The target is an OB fold protein from Candidatus Pacearchaeota, annotated as resembling the single-stranded DNA binding protein Ssb. Its site, made mostly of strands and loops, mixes positively charged lysines with aromatic side chains.

Target sequence: MKVAELKAGEGKVDVVVTIKSKEEPRSMIKFGKELVLCNAVAEDDSGEIKLTLWNADATRVSKGDKVHITNGYVSEFQGERQLTAGKFGKIEVLEEAEE

The binder is a nanobody of 126 residues, which starts as: DVQLVESGGGLVQAGGSLRVSCAASGRTSSIEAMGWFRQAPGKEREFVAAIDWRDGGTYYADSVKGRFTISRDSAKNTVYLQMNSLKPEDTAVYYCAADLDIATGSYEDDPAWDYWGQGTQVTVSS

Modelled complex:
């Protein structure tokens, strides 16, 4: 699949993307529980999409990494698509960036 | 709000079987996932099994795969955990969890789940 083909509400996402940019991890509270998240931008030769990294993924994935996301999910916030591995997906680092 | 009530815990001999249930009530139409965690004395709560409420897909911790089966009755908003070939190491309080937004976190992560039950004790004697 390519980034340009992804649509909001789509599950079972399987894409290979490069991390174009990554913000610093931050915490949020959901129903009294702390979650760590990191906002990133992922890209391939077809386009870009916002990517949300959760918990351990927020720290082990770095800018410039090439990653494979399987069983991911695409949501929408304020008219913008957002990709995540989510509850049931995985992110595997295929190629680490130099640095 | 979603409320979760576990039942079916008890004492069982090693090699035996037990089924625990968790009934959800309240805003159950928003549930996108349910699962089971467990906590043994002196240990952190650990993932056991999860079911994707949207398509019925199931996921298991390696330590229980092949022995435990998660299933559901969606009409009753109830999830079950069938535990076979029980070992003393399976002794724990078993907690039901529910999530309303599958976009947040991984099923293995305790904080990624929105609602929790009170737990039911499972004790496996040798």
């Amino acid at each position: 699949m390519k980034v340009a083909e992804l649509k909001a509400g789509e599950g079972k996402v399987d894409v290979v993307v490069t991390i174009k940019s990554k913000e610093e991890p931050r915490s949020m509270i959901k129903f009294g529980k702390e979650l760590v998240l990191c906002n990133a931008v992922a890209e391939d030769d077809s386009g870009e999409i916002k990517l949300t990294l959760w918990n351990a993924d927020a720290t082990r994935v770095s800018k410039g990494d090439k990653v494979h996301i399987t069983n991911g999910y695409v949501s929408e916030f304020q008219g913008e698509r957002q990709l995540t591995a989510g509850k049931f997906g995985k992110i595997e680092v295929l190629e680490e960036a130099e640095e | 709000d979603v409320q979760l009530v576990e039942s079916g815990g008890g004492l069982v001999q090693a090699g035996g079987s037990l089924r625990v249930s968790c009934a959800a009530s309240g805003r159950t139409s928003s549930i996108e996932a349910m699962g089971w965690f467990r906590q043994a004395p002196g240990k952190e709560r650990e993932f056991v099994a999860a079911i994707d409420w949207r398509d019925g897909g199931t996921y298991y911790a390696d330590s229980v795969k092949g022995r435990f089966t998660i299933s559901r009755d969606s009409a009753k908003n109830t999830v079950y955990l069938q535990m076979n070939s029980l070992k003393p190491e399976d002794t724990a309080v078993y907690y039901c969890a529910a999530d309303l937004d599958i976009a947040t976190g991984s099923y293995e992560d305790d904080p990624a789940w929105d609602y929790w039950g009170q737990g039911t004790q499972v004790t496996v004697s040798s």

All structures here are predictions, and every verdict on binding is computed from them rather than measured. Numbering runs sequentially along each chain and follows no antibody scheme. Edits are always to the binder, in its binding loops CDR2 and CDR3. Each design is built on and compared with the running best, initially the starting sequence.

Problem: What happens with tyrosine in place of Trp113, in CDR3?

Solution: Computed binding goes up, and this design becomes the running best. Either ring rests against target Lys87, so that contact alone does not explain the gain. The smaller ring may let the loop settle differently: among other shifts, binder Pro111 gains a backbone hydrogen bond to target Lys30.

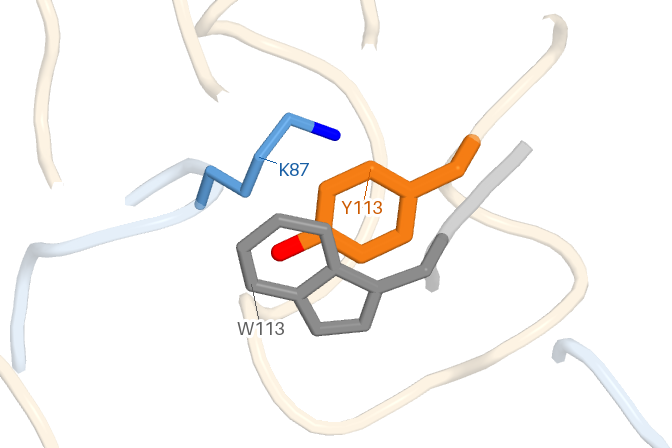
Tyrosine in place of Trp113 beside target Lys87, with the old side chain gray, the new one orange and the target blue. Dashes in these pictures mark polar contacts in a single prediction; some don't hold up in repeat predictions, and the text doesn't count them.

Problem: How does the binder fare with glutamine in place of Pro111, in CDR3?

Solution: Computed binding goes down, so proline stays. Glutamine keeps the contacts with target Lys30 and Leu35 and adds a hydrogen bond to the backbone of target Glu34. However, it no longer lies against target Lys33, and binder Trp116 parts from target Phe31. The new bond apparently cannot repay the lost packing.

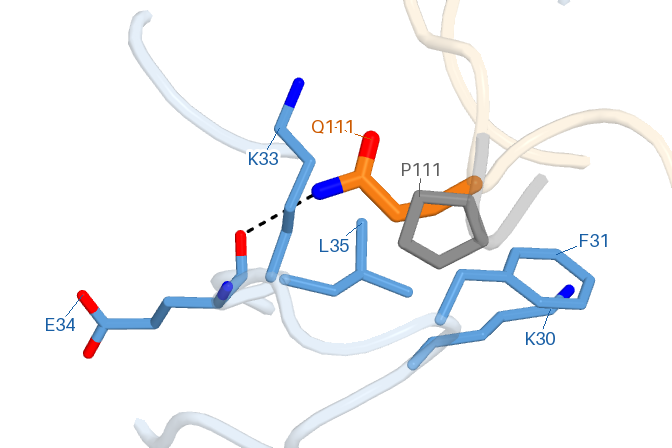
Glutamine in place of Pro111, with target Lys30, Lys33, Glu34 and Leu35.

Problem: What comes of methionine in place of Tyr59, in CDR2, with isoleucine in place of Thr104, in CDR3?

Solution: Computed binding is about the same, and neither edit is kept. Methionine takes over tyrosine's contact with target Phe88. Isoleucine, like threonine, leans on target Trp54 and makes a backbone hydrogen bond to target Lys87. This suggests that neither original hydroxyl group is essential.

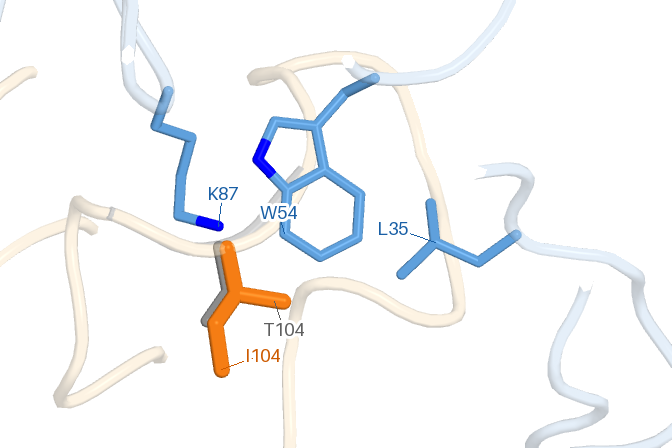
Isoleucine in place of Thr104, with target Leu35, Trp54 and Lys87.

Problem: What about glutamine in place of Thr104, on its own?

Solution: There is little change in computed binding, and the running best stands. Glutamine retains the backbone bond to target Lys87, but trades packing against target Trp54 for a hydrogen bond to target Lys30. The two effects may roughly cancel.

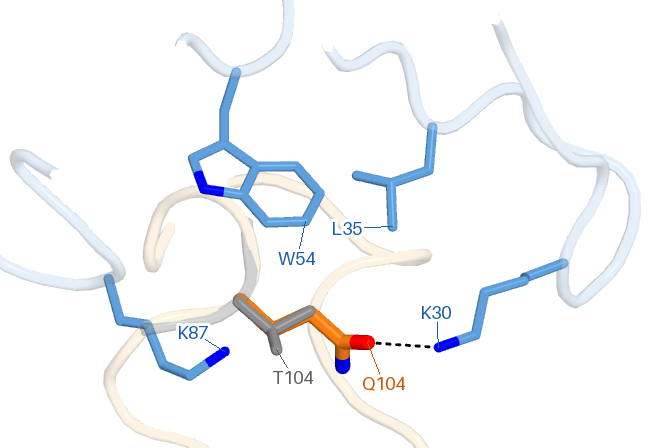
Glutamine in place of Thr104, with target Lys30, Trp54 and Lys87.

Problem: What follows from phenylalanine in place of both Tyr107 and Asp110, in CDR3?

Solution: Computed binding holds about level, so both edits are set aside. At 107, the ring still meets target Lys87 and Phe88 without its hydroxyl. At 110, the salt bridge to target Lys33 disappears, while the new ring touches both that lysine and target Phe31. Aromatic packing may make up for the missing charge pair.

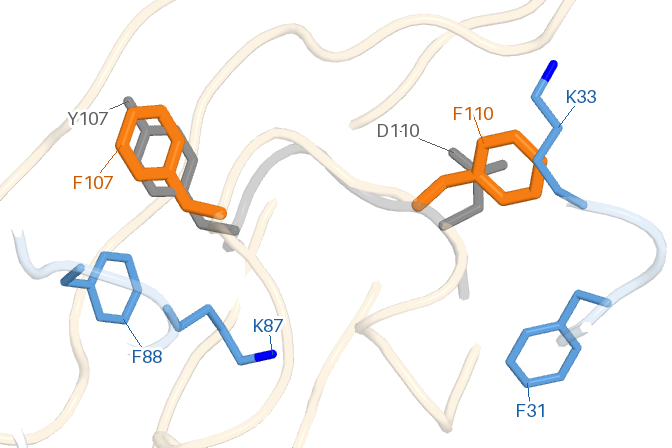
Phenylalanine in place of Tyr107 and Asp110, with target Phe31, Lys33, Lys87 and Phe88.

Problem: How does CDR3 respond to glutamate in place of Asp101 and tyrosine in place of Pro111?

Solution: The pair sends computed binding down and is dropped. Either acid at 101 only grazes target Lys87. Tyrosine reaches target Phe31 and hydrogen bonds to target Asn55, but binder Asp109 loses its own bond to that asparagine, and binder positions 110 and 111 stop packing against target Lys33. Tyrosine seems the likelier cause, though it is not tested alone.

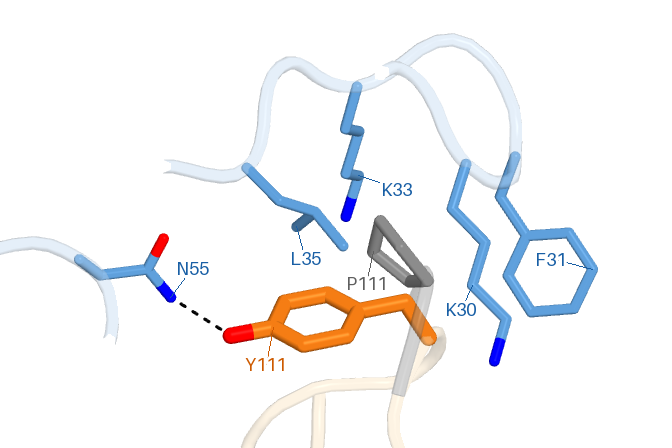
Tyrosine in place of Pro111, with target Phe31, Lys33, Leu35 and Asn55.

Problem: What is the effect of aspartate in place of Pro111?

Solution: Computed binding falls, and proline remains. An acid might seem suited to the nearby lysines, yet no salt bridge forms. Aspartate keeps only the contact with target Leu35, giving up the backbone bond to target Lys30 and the packing against target Lys30 and Lys33. This position probably needs to meet the lysines' hydrocarbon stems more than their charges.

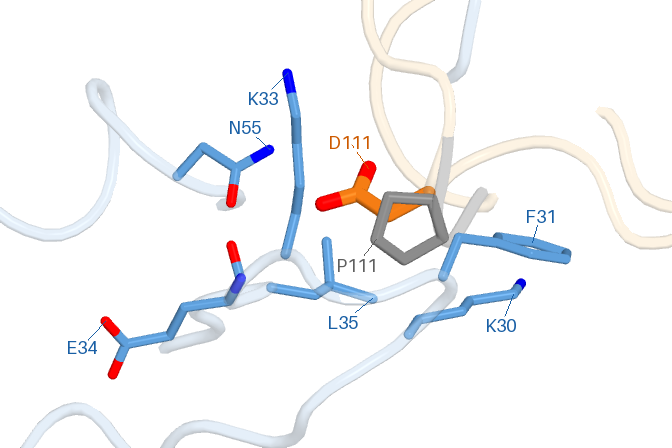
Aspartate in place of Pro111, with target Lys30, Lys33 and Leu35.

Problem: What happens with threonine in place of Asp55, in CDR2, and valine in place of Gly105, in CDR3?

Solution: Computed binding goes down, and the running best is unchanged. Threonine cannot replace aspartate's salt bridge to target Lys12. Valine touches target Leu35 and Trp54, but glycine's backbone bond to target Lys87 is gone, and binder Ala103 and Thr104 lose their hold on target Trp54. The added bulk may displace the loop, although either edit could contribute.

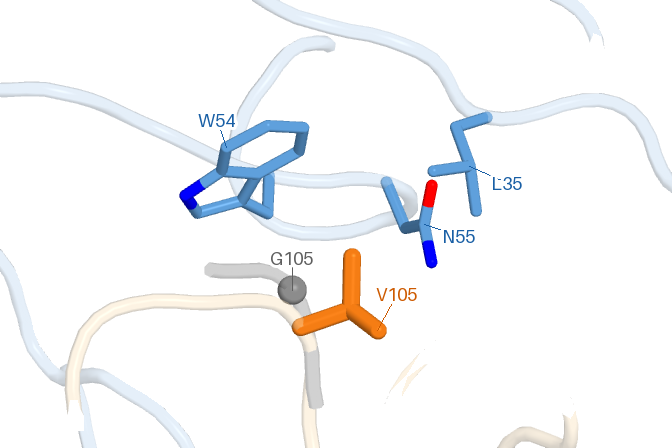
Valine in place of Gly105, with target Leu35, Trp54 and Asn55.

Problem: How does the design fare with tryptophan in place of Ser106, in CDR3?

Solution: Computed binding goes up sharply, making this the running best. Serine only skims target Asn55, Gly86 and Lys87, whereas tryptophan lies across target Trp54, Asn55, Ala56 and Asp57. Its broad double ring probably covers surface that the small serine leaves unused, and no contact elsewhere is sacrificed.

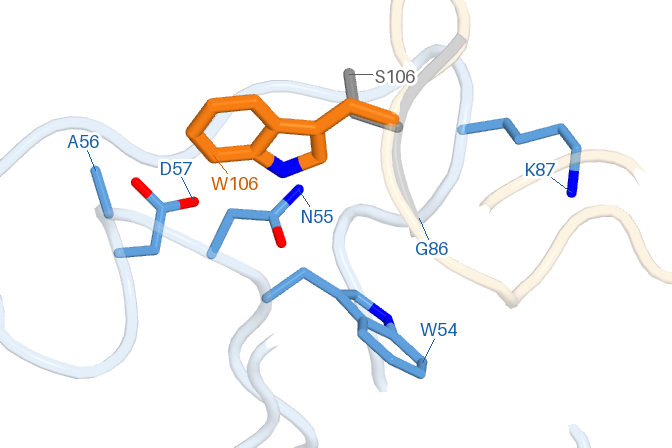
Tryptophan in place of Ser106, with target Trp54, Asn55, Ala56 and Asp57.

Problem: What comes of arginine in place of Ile102 together with valine in place of Pro111, both in CDR3?

Solution: Computed binding rises, and both edits are carried forward. Arginine preserves the packing against target Tyr73 and Phe88, plausibly through its long stem, and the backbone bond to target Lys87. Valine, compact and nonpolar like proline, stays against target Lys33 and Leu35 and keeps the backbone bond to target Lys30. Nearby, binder Ala103 and Asp109 gain contact with target Tyr73 and Leu35 respectively. Neither edit can be credited alone.

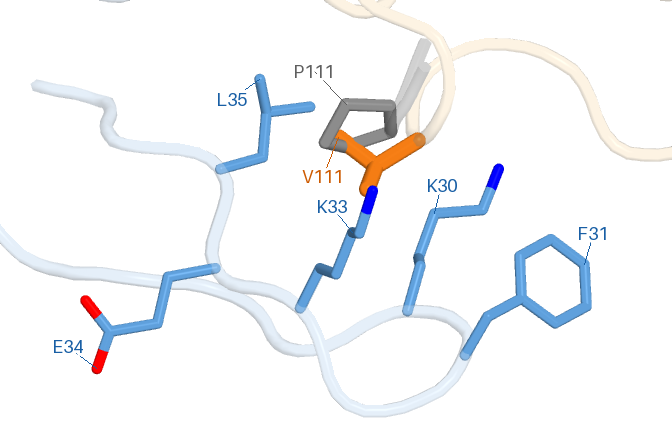
Valine in place of Pro111, with target Lys30, Lys33 and Leu35.

Problem: What about glycine in place of Ala103 and valine in place of Thr104, neighbours in CDR3?

Solution: This design moves computed binding up and becomes the running best. Both positions keep their backbone bonds, 103 to target Trp54 and 104 to target Lys87, though glycine gives up touching target Tyr73. In CDR2, binder Arg54 gains a hydrogen bond to the backbone of target Gly9. Glycine's flexibility and valine's nonpolar face against target Trp54 may improve the fit, but their shares are unknown.

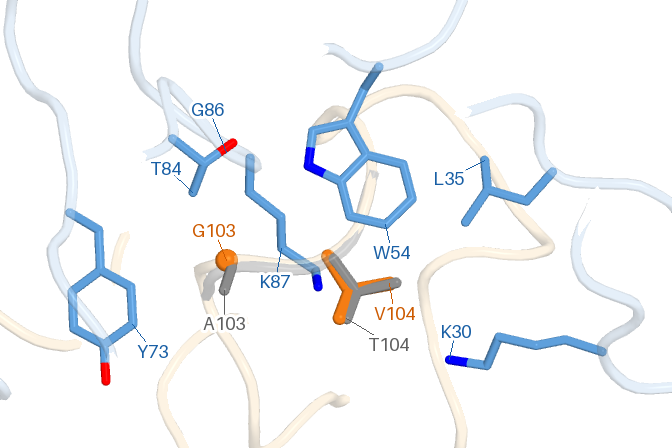
Glycine in place of Ala103 and valine in place of Thr104, with target Trp54, Tyr73 and Lys87.

Problem: What does valine in place of Gly105 do as a single edit to this running best?

Solution: Computed binding goes down steeply, so glycine stays. With glycine, the backbone here hydrogen bonds to that of target Lys87. With valine, the binder cannot be placed reliably, leaving no new contacts to interpret. A branched side chain may lack room or disfavor the backbone shape that glycine allows.

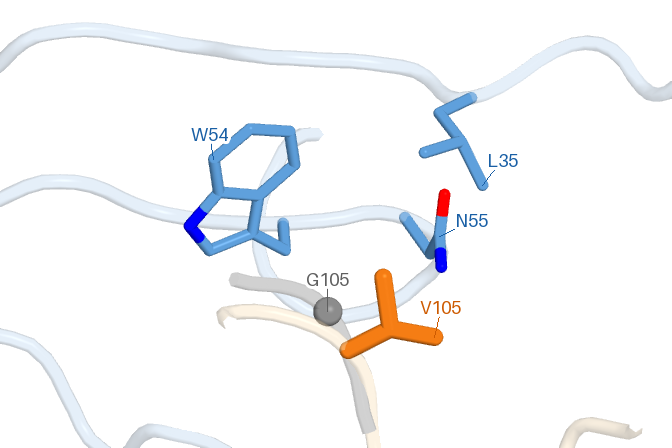
Valine in place of Gly105, with target Leu35, Trp54 and Asn55.

Problem: What follows from serine in place of Asp99 and asparagine in place of Asp109, in CDR3?

Solution: There is a large drop in computed binding, and both aspartates are retained. In the running best, binder Asp99 forms a salt bridge with target Lys87, and binder Asp109 hydrogen bonds to target Asn55. The edited complex is too uncertain to read. Removing two negative charges plausibly hurts at a lysine-rich site, but which matters more is unresolved.

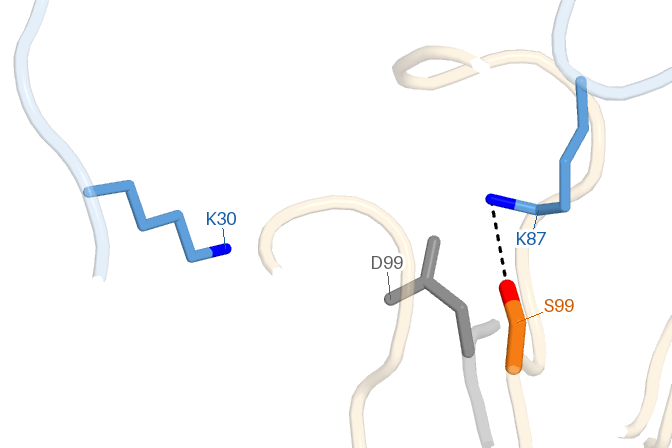
Serine in place of Asp99, with target Lys30 and Lys87.

Problem: How does the binder do with asparagine in place of Arg54, in CDR2, and phenylalanine in place of Tyr107, in CDR3?

Solution: Computed binding goes down, and neither edit is adopted. The shorter asparagine loses arginine's bond to the backbone of target Gly9 and finds no lasting partner. Phenylalanine preserves the contacts with target Lys87 and Phe88. Since it also appears in an earlier design that holds level, losing arginine is the more probable cause.

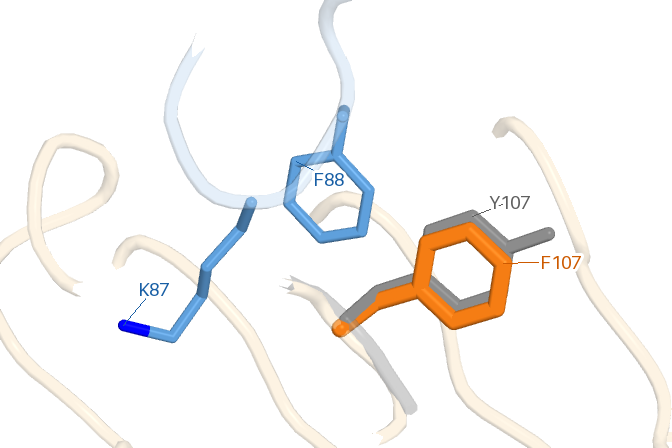
Phenylalanine in place of Tyr107, with target Lys87 and Phe88.

Problem: What is the effect of phenylalanine in place of Val104 and glutamate in place of Gly105, in CDR3?

Solution: Computed binding plunges, and the design is discarded. The original pair makes backbone bonds to target Lys87, with valine against target Trp54, while the new pair yields no dependable bound arrangement. Crowding at 105 would fit both designs with valine there, although the large ring at 104 may also interfere.

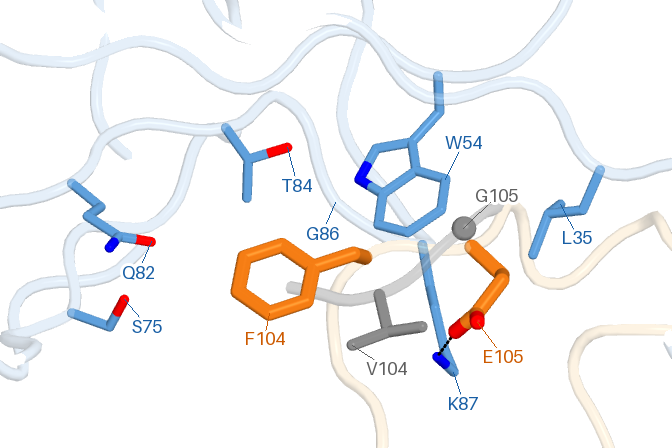
Phenylalanine in place of Val104 and glutamate in place of Gly105, with target Leu35, Trp54, Thr84 and Lys87.

Problem: What happens with arginine in place of Ile51, in CDR2, and valine in place of Arg102, in CDR3?

Solution: Computed binding goes down, leaving the running best as it is. Position 51 hardly reaches target Phe88 either way, and valine at 102 keeps the contacts with target Tyr73, Lys87 and Phe88. These local contacts do not explain the decline. Binder Arg54 does lose its bond to target Gly9, which suggests an indirect effect of one edit or both.

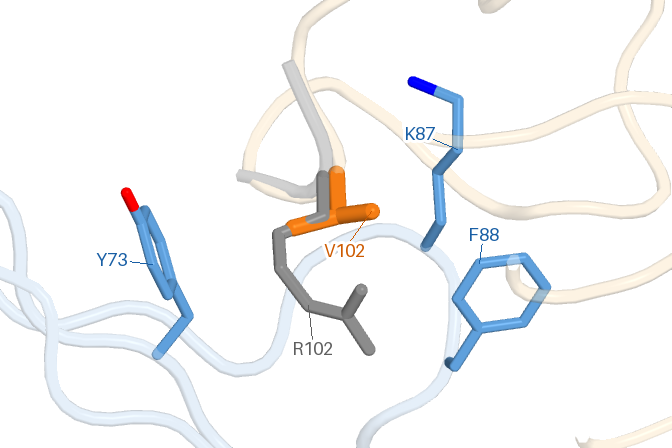
Valine in place of Arg102, with target Tyr73, Lys87 and Phe88.

The best design overall carries Arg102, Gly103, Val104, Trp106, Val111 and Tyr113. Its computed binding is far above that of the start, and its interface is predicted with confidence.

Final sequence: DVQLVESGGGLVQAGGSLRVSCAASGRTSSIEAMGWFRQAPGKEREFVAAIDWRDGGTYYADSVKGRFTISRDSAKNTVYLQMNSLKPEDTAVYYCAADLDRGVGWYEDDVAYDYWGQGTQVTVSS

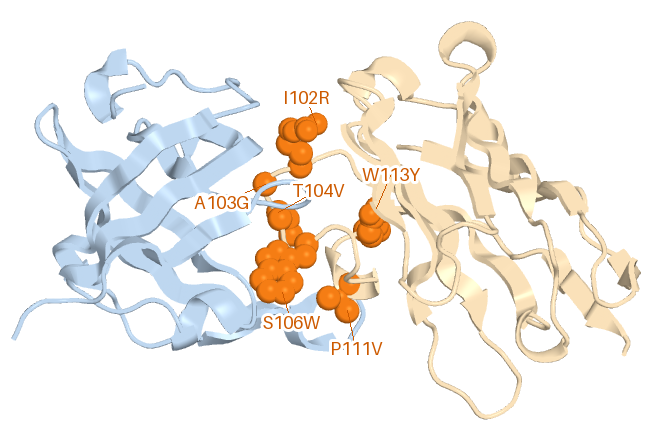
The whole final complex, with the target pale blue, the binder pale orange and the side chains that differ from the start as orange spheres.

What, then, does this target want? The predictions favor a CDR3 that holds target Lys87 through backbone hydrogen bonds, an acid at binder position 99 and rings at 107 and 113, with tyrosine preferred to tryptophan at 113. Binder positions 59, 102 and 107 supply nonpolar surface for target Phe88. The clearest single gain in computed binding comes from tryptophan at 106, spread over target Trp54 to Asp57.

Around that core, the predictions favor glycine at binder position 105 and a compact nonpolar residue at 111 that stays against target Lys33, while 104 tolerates several side chains. In CDR2, binder Arg54 and Asp55 appear worth keeping for their bonds to target Gly9 and Lys12, though that evidence comes from paired edits. The changes to avoid are added bulk at 105, polar or large residues at 111, and removing the acids at 99 and 109 together.